Designing a minibinder against YceD

The target is the large ribosomal RNA subunit accumulation protein YceD from Succinivibrionaceae.

Target sequence: MRDFNLPLAEKVDFHVLAKNEADYSLTLPQAMFTRLKASCNGLIGDAALKVHFFYDLQGLACIEGSLKMKVSLTCERCLQPFEQELDAVFLSTCDEAKARSLRLEEKYDCVELDEDGLFDLYHYLEDCLLLELPFAPRHPEGSEECALAGEDWSFGEEIKEENPFAGLKDLMAGKKAGK

Starting binder sequence: GIYYPQMPENPNDMFRLVQDIRAGRAPPELAGLSDGQRARVVADNRPVANRNLRKIEEQAAAAGPDAPAHYDEQVDILLRRASRSVARSVRRLQ

Structure prediction before any mutation:
Amino acid sequence: MRDFNLPLAEKVDFHVLAKNEADYSLTLPQAMFTRLKASCNGLIGDAALKVHFFYDLQGLACIEGSLKMKVSLTCERCLQPFEQELDAVFLSTCDEAKARSLRLEEKYDCVELDEDGLFDLYHYLEDCLLLELPFAPRHPEGSEECALAGEDWSFGEEIKEENPFAGLKDLMAGKKAGK
Amino acid sequence: GIYYPQMPENPNDMFRLVQDIRAGRAPPELAGLSDGQRARVVADNRPVANRNLRKIEEQAAAAGPDAPAHYDEQVDILLRRASRSVARSVRRLQ
């Protein structure tokens, strides 16, 4: 048995990898994650990918694994930077019709293949990391680096949006001309 | 012929589309389908619409006074995944 550190191609043949039960443990350079970098103060180190392609017991071609990366975020409490490790765990299938017919759409996220049957793996992986970003980034409780750590910060500021979509709509509408 | 829905690209229209699906309503983008096809597309996509809207709602509830810049990107990913699932269902039924 040997250590397998081969970098993945940008697009891969999902079905071939699943048929071969491909299993990778790779370090992905941070330069691959430009959208994530734009959402953070910065990226700290490279990403650790563990990924397995397989056919499940019902014949669906699947991808599963984890992607870990440290990022620098701005604490919303003290406005100073802090490190956060993202740990995206994923399980998806490219066989959407079969998953639906077997009523497995709650178990699997479905992914698309392009017109050549190829899967845009790195775009998918970056989406997974983006979705792990904390919505309200803050230093861990009890952190000495946070000037307000350990204080009672509960003067109603943490919520009180009775309609959570009101804030969302304002953000999306305010940026509609730009996006 | 094959019906090609004009799927929304902007966030507000994607949000409305996905909310219609969760509510069991056929969004206007499905108007070219038969009544049975529309009902099938809505029913097939209700789970992903519900799941992704719940994730958005949970993140919004966890927000502090100001939403962070990456919130727009996360919402776009979740809405786009649900919207594209609808488009794939329309293509599959034809």
């Amino acid at each position: 048995m040997r250590d397998f550190n081969l970098p993945l191609a940008e697009k891969v043949d999902f079905h071939v990898l699943a048929k071969n039960e491909a299993d990778y443990s790779l370090t992905l350079p941070q330069a691959m994650f430009t959208r994530l970098k734009a959402s953070c103060n910065g990226l700290i180190g490279d990403a650790a990918l563990k990924v397995h392609f397989f056919y499940d017991l019902q014949g669906l071609a699947c991808i599963e694994g984890s992607l870990k990366m440290k990022v620098s975020l701005t604490c919303e409490r003290c406005l100073q930077p802090f490190e956060q490790e993202l740990d995206a765990v994923f399980l998806s299938t490219c066989d959407e019709a079969k998953a639906r017919s077997l009523r497995l759409e709650e178990k699997y996220d479905c992914v698309e293949l392009d017109e050549d049957g190829l899967f845009d793996l790195y775009h998918y992986l970056e989406d997974c990391l983006l979705l792990e970003l904390p919505f309200a980034p803050r230093h861990p409780e009890g952190s000495e680096e946070c000037a307000l750590a350990g204080e009672d910060w509960s003067f109603g500021e943490e919520i009180k949006e009775e309609n959570p979509f009101a804030g969302l709509k304002d953000l999306m509408a305010g940026k509609k001309a730009g996006k | 012929g094959i019906y090609y829905p004009q799927m929304p690209e902007n966030p507000n229209d994607m949000f409305r589309l996905v909310q219609d699906i969760r509510a069991g309503r056929a969004p206007p983008e499905l108007a070219g389908l038969s009544d049975g096809q529309r009902a099938r597309v809505v029913a097939d996509n209700r789970p992903v619409a519900n799941r992704n809207l719940r994730k958005i709602e949970e993140q919004a509830a966890a927000a502090g006074p100001d939403a962070p810049a990456h919130y727009d990107e996360q919402v776009d990913i979740l809405l786009r995944r649900a919207s594209r699932s609808v488009a794939r269902s329309v293509r599959r039924l034809q």

All structures and binding effects here are model predictions, so experiments might show something different.

Problem: Evaluate the design with leucine in place of the binder's Arg51: better binder, worse binder, or equivalent?

Solution: A worse binder, by prediction. Arg51, in helix 2, forms a salt bridge with target Asp109 and hydrogen-bonds to the backbone of target Glu105. Leucine can do neither, which may explain why no reliable pose emerges. The starting design remains the current lead.

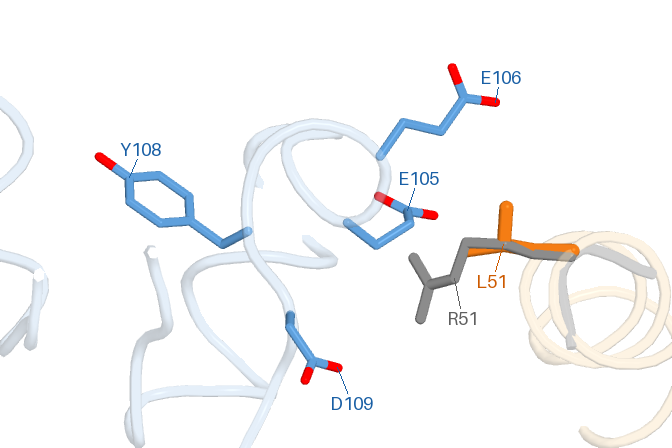
Leucine (orange) in place of Arg51 (gray), with target Glu105, Glu106, Tyr108 and Asp109 (blue). In every panel, a dashed line is a polar contact in that particular model; the text counts only contacts that most of the models share.

Problem: In which direction do threonine in place of Arg51, glutamine in place of Ala67 and lysine in place of Arg92 together push binding?

Solution: Downward, the model predicts. Threonine cannot reproduce Arg51's salt bridge. In the current lead, loop residue Ala67 only grazes target Phe135, while Arg92, in helix 3, rests against target Ala97 near the like-charged Arg100. The new pose is uncertain. Losing Arg51 is again a plausible cause, but the mutations cannot be judged separately.

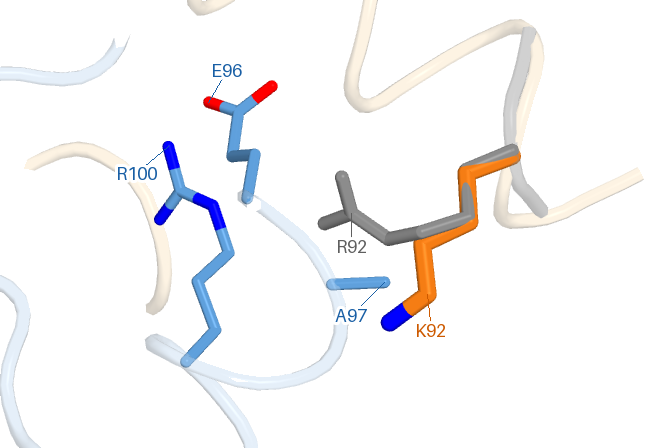
Lysine in place of Arg92, overlaid on the earlier pose, with target Glu96, Ala97 and Arg100.

Problem: Is the design with threonine in place of Pro47, proline in place of Ile77 and tyrosine in place of Arg84 an improvement or a regression over the current lead?

Solution: A large regression in predicted binding, with no dependable pose. Pro47, in helix 2, merely brushes target Glu105 and Glu106. In helix 3, Ile77 sits against target Asp127, Leu130 and Leu131, and Arg84 pairs with target Glu112. Proline tends to break helices and tyrosine lacks arginine's charge, so either could contribute.

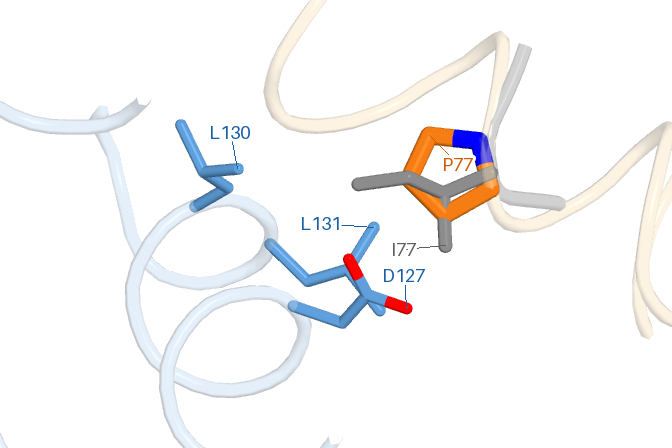
Proline in place of Ile77, overlaid on the earlier pose, with target Asp127, Leu130 and Leu131.

Problem: What's the binding verdict on methionine in place of Gln59?

Solution: Favorable: stronger predicted binding. Both side chains lie against target Phe135 from helix 2, but nonpolar methionine probably suits the aromatic ring better. The pose shifts, bringing binder Ala60 against target Met172 and binder Asp72 against target Phe165. Binder Glu57 and Arg88 lose their packing with target Phe165 and Glu96, respectively. This design becomes the current lead.

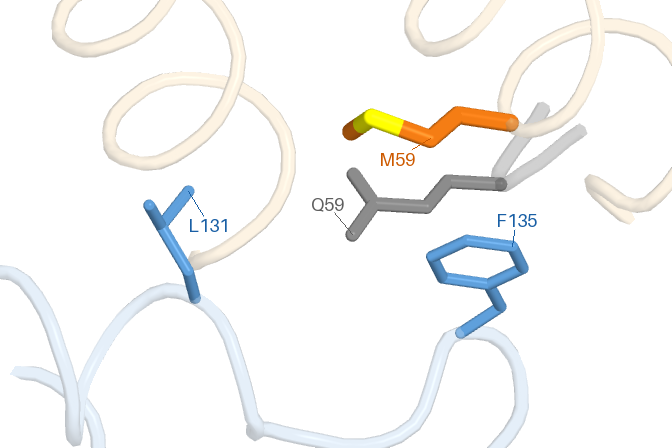
Methionine in place of Gln59, with target Leu131 and Phe135.

Problem: Indicate whether glutamate in place of Gln74 raises, lowers, or preserves binding.

Solution: It lowers predicted binding sharply, leaving no trustworthy pose. Gln74, in helix 3, touches target Leu131 and hydrogen-bonds to the target backbone at Leu130 and Leu133. Glutamate has nearly the same shape but cannot donate hydrogen bonds, and its charge is probably unwelcome among these leucines.

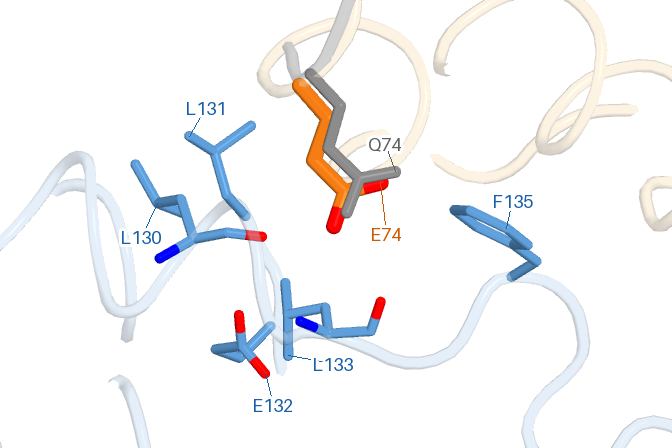
Glutamate in place of Gln74, with target Leu130, Leu131, Glu132, Leu133 and Phe135.

Problem: What happens to binding when the binder carries isoleucine in place of Asp44?

Solution: Binding is predicted to deteriorate greatly. Asp44, in helix 2, makes a backbone hydrogen bond to target Arg100. Isoleucine could in principle keep that bond, so the contact alone does not explain why the pose becomes unreliable. Aspartate's negative charge may help near the arginine.

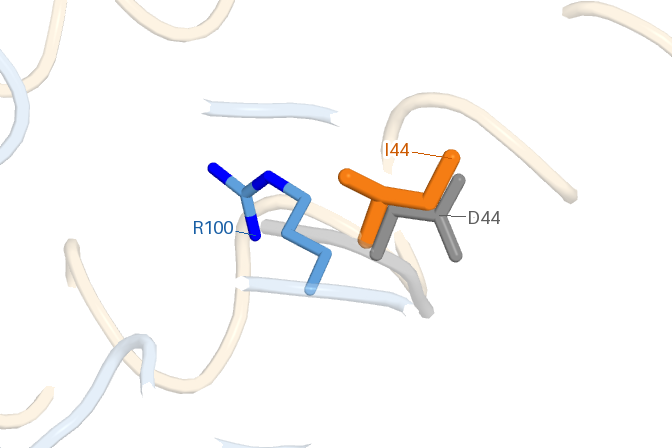
Isoleucine in place of Asp44, with target Arg100.

Problem: Evaluate lysine in place of Arg81: better binder, worse binder, or equivalent?

Solution: A better binder, as modelled. Arg81, in helix 3, only skims target Asp109, Tyr124, Asp127 and Leu131, whereas lysine forms a salt bridge with Asp109. The charge is unchanged, so the gain probably reflects a better fit. It comes despite binder Asp44 losing its backbone bond to target Arg100. Lys81 joins Met59 in the current lead.

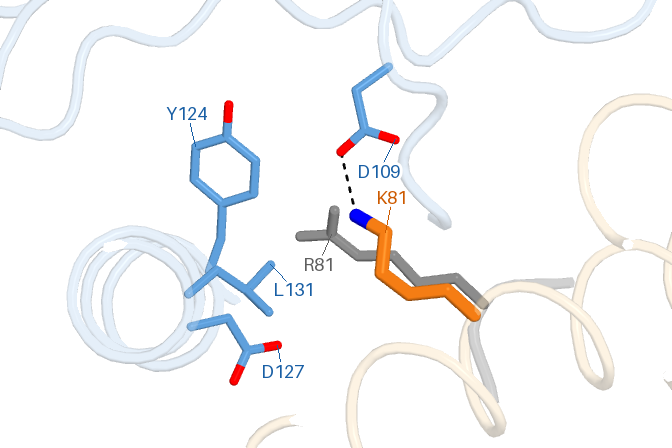
Lysine in place of Arg81, with target Asp109, Tyr124, Asp127 and Leu131.

Problem: In which direction does tyrosine in place of Ile77 push binding?

Solution: Steeply downward, in the prediction. Ile77 nestles against target Asp127, Leu130 and Leu131, where a bulky aromatic ring may not fit. The design finds no convincing pose, so a clash is only an inference.

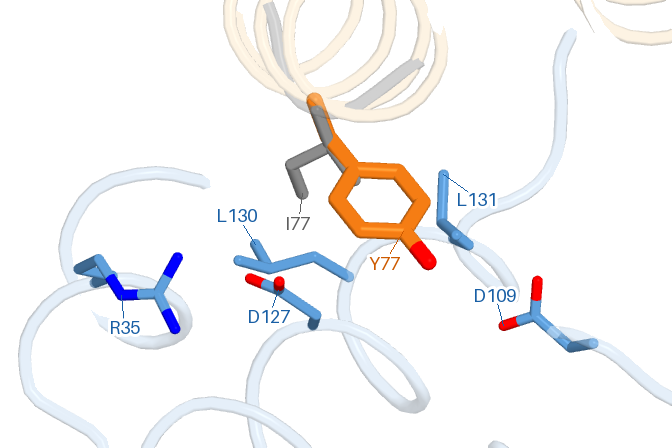
Tyrosine in place of Ile77, overlaid on the earlier pose, with target Asp127, Leu130 and Leu131.

Problem: Is the design with isoleucine in place of Phe15, asparagine in place of Ala62 and leucine in place of Ile77 an improvement or a regression?

Solution: A large predicted regression, with the pose unresolved. In the current lead, Phe15 in helix 1 meets target Leu171 and Met172, and Ala62 in helix 2 meets target Phe135. Asparagine may be too polar for that ring, or leucine may fit target Leu130 and Leu131 less well than Ile77 does. No mutation can be singled out.

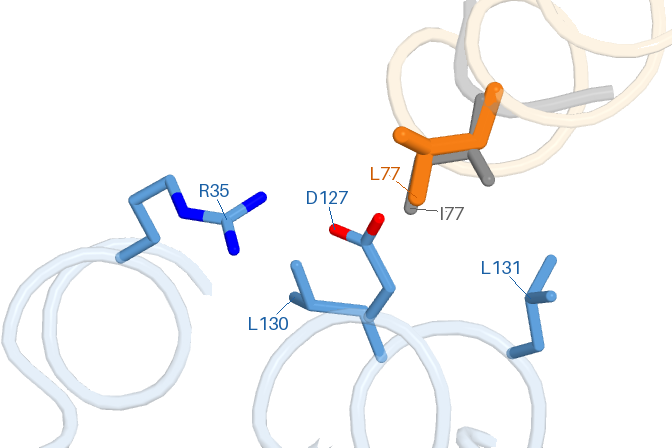
Leucine in place of Ile77, with target Arg35, Asp127, Leu130 and Leu131.

Problem: What's the binding verdict on tyrosine in place of Pro68?

Solution: Unfavorable: much weaker predicted binding. Loop residue Pro68 rests on target Pro137, but tyrosine meets target Leu171 in a shifted pose. Binder His70 loses its packing with target Leu133 and its hydrogen bond to the backbone of target Pro134. Proline's rigidity may hold the start of helix 3 in position.

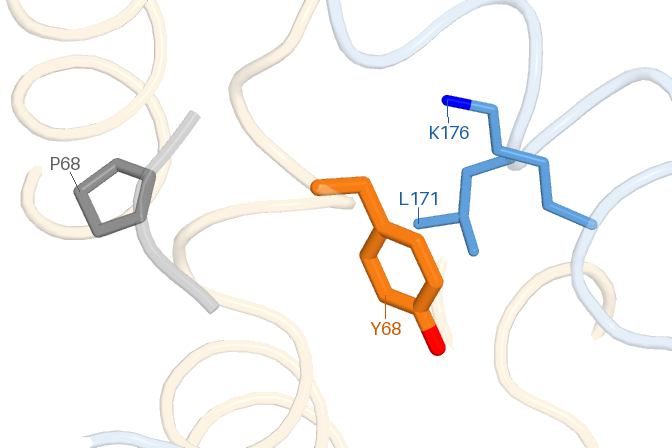
Tyrosine in place of Pro68, with the old binder overlaid on the new pose and target Leu171 and Lys176 shown.

Problem: Indicate whether leucine in place of Ala67 raises, lowers, or preserves binding.

Solution: It roughly preserves predicted binding. In the current lead, this loop alanine has no consistent partner, while leucine reaches target Lys169. An added contact need not bring a benefit, and the mutation is not kept.

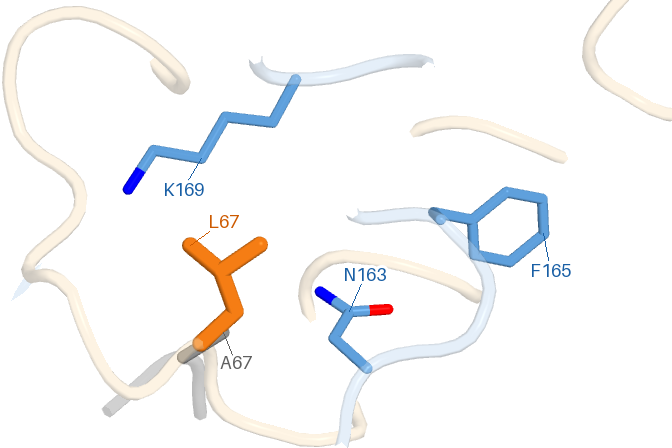
Leucine in place of Ala67, with target Asn163, Phe165 and Lys169.

Problem: What happens to binding when the binder carries arginine in place of Gln74?

Solution: Binding is expected to deteriorate severely. Arginine lies against target Leu130 and Leu133 but no longer bonds to their backbone, bonding to that of Pro134 instead. The pose moves. Binder Asp44 regains its bond to target Arg100, but binder Pro68 leaves target Pro137, and binder His70 loses its hold on target Leu133 and Pro134. Together with the glutamate result, this suggests that both glutamine's length and its neutral amide matter.

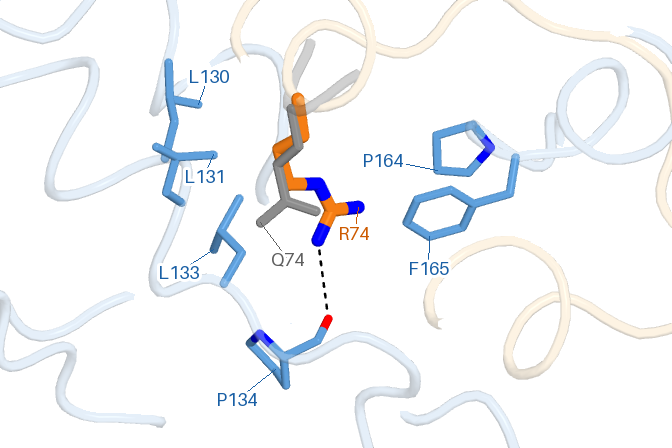
Arginine in place of Gln74, with target Leu130, Leu131, Leu133 and Pro134.

Problem: Evaluate leucine in place of Phe15, isoleucine in place of Val48 and arginine in place of Pro65 together: better binder, worse binder, or equivalent?

Solution: A better binder, by prediction. Leu15 keeps the contacts with target Leu171 and Met172, and position 48, in helix 2, has no consistent partner before or after. Pro65 has none either, but arginine reaches from the loop to lie against target Trp153 and hydrogen-bond to its backbone. Arginine often pairs well with aromatic rings, though its contribution is not isolated here.

Elsewhere, binder Asp44 trades packing for a backbone bond with target Arg100, binder Arg88 and Arg92 settle against target Glu96 and Ala97, respectively, and binder Ser85 loses a hydrogen bond to target Glu96. All three mutations enter the current lead.

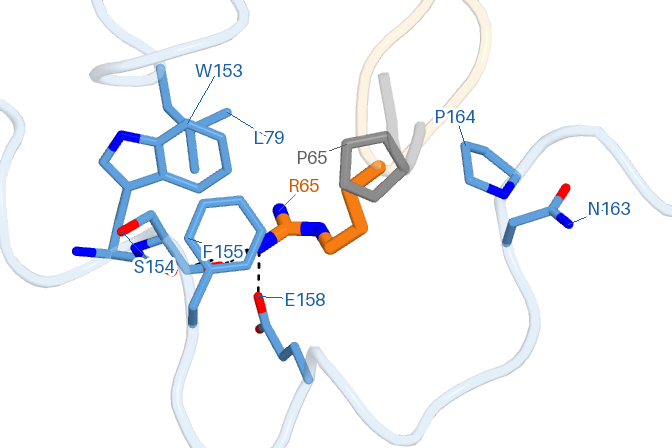
Arginine in place of Pro65, with target residues including Trp153, Ser154 and Phe155.

Problem: In which direction does methionine in place of Leu15 push binding?

Solution: Nowhere much; predicted binding stays about level. Methionine gives up leucine's steady packing with target Leu171 and Met172, which suggests that those contacts contribute little. The current lead keeps leucine.

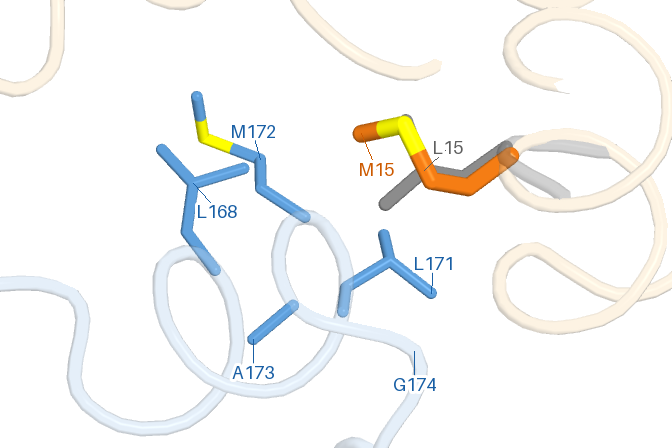
Methionine in place of Leu15, with target Leu168, Leu171 and Met172.

Problem: Is asparagine in place of Asp66 an improvement or a regression over the current lead?

Solution: Neither; it is predicted to perform on par. Loop residue Asp66 only brushes target Glu76 and Pro164, and asparagine makes no lasting contact. Binder Arg88 also stops packing against target Glu96. The charge at position 66 seems unimportant, and aspartate stays.

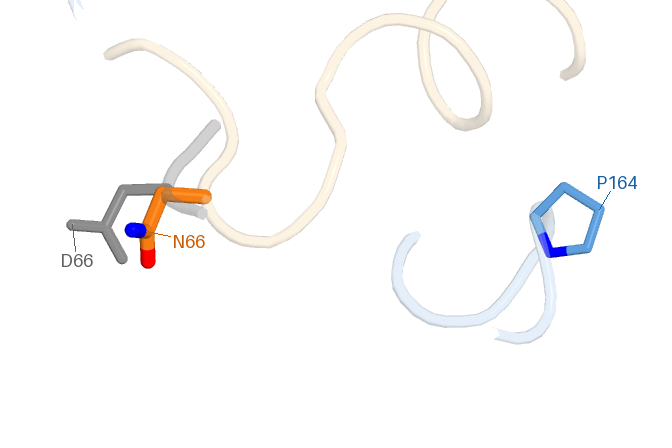
Asparagine in place of Asp66, with target Pro164.

Problem: What's the binding verdict on proline in place of Leu15?

Solution: Unfavorable: far weaker computed binding. Position 15 loses contact with target Leu171 and Met172, and the pose shifts, bringing binder Ala63, Pro68 and Tyr71 onto target Phe135. Since methionine loses the same contacts harmlessly, disruption of helix 1 by proline is the likelier cause.

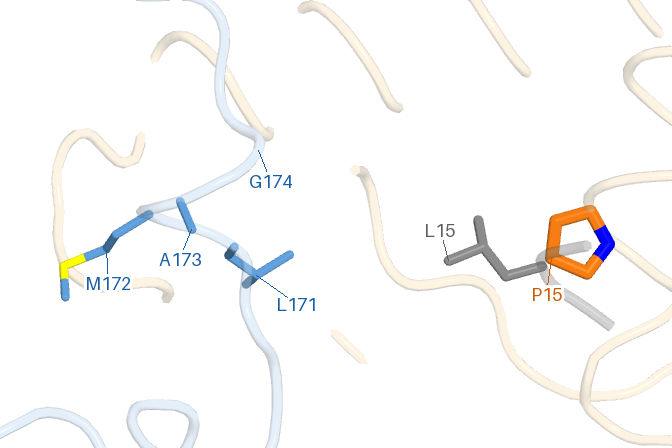
Proline in place of Leu15, with target Leu171, Met172, Ala173 and Gly174.

The best design overall carries Leu15, Ile48, Met59, Arg65 and Lys81, and is predicted to bind far better than the start, in a confidently modelled pose.

Final binder sequence: GIYYPQMPENPNDMLRLVQDIRAGRAPPELAGLSDGQRARVVADNRPIANRNLRKIEEMAAAAGRDAPAHYDEQVDILLRKASRSVARSVRRLQ

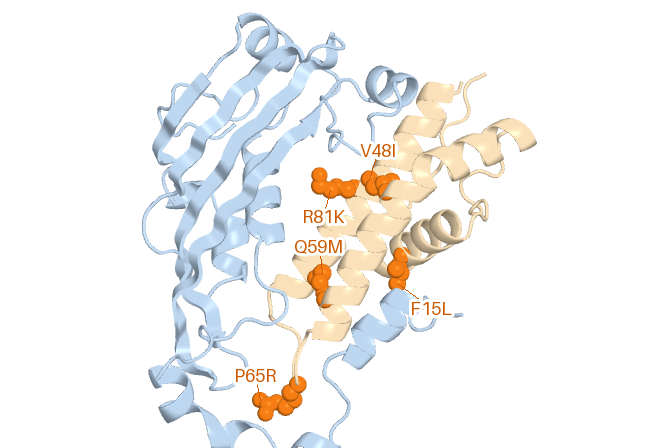
The final complex, with the target pale blue, the binder pale orange and the side chains that differ from the start as orange spheres.

The predictions favor a binder whose helix 3 lies along target Leu130 to Pro134. There it needs a neutral amide at Gln74 to bond with the target backbone and a compact hydrophobic side chain at Ile77, supported by His70 and a rigid loop proline at 68. Nonpolar Met59 suits target Phe135.

Complementary charges surround this center: binder Lys81, Arg84 and Arg88 meet target Asp109, Glu112 and Glu96, and binder Glu73 meets target Arg35. Arg65 adds contact with target Trp153, although its benefit appears only in combination, and binder position 15 accepts leucine or methionine.

The predictions disfavor proline within the binder's helices, either charge at 74, tyrosine at 68 or 77, and isoleucine at 44. They also favor keeping Arg51, though that evidence comes only from designs lacking Lys81.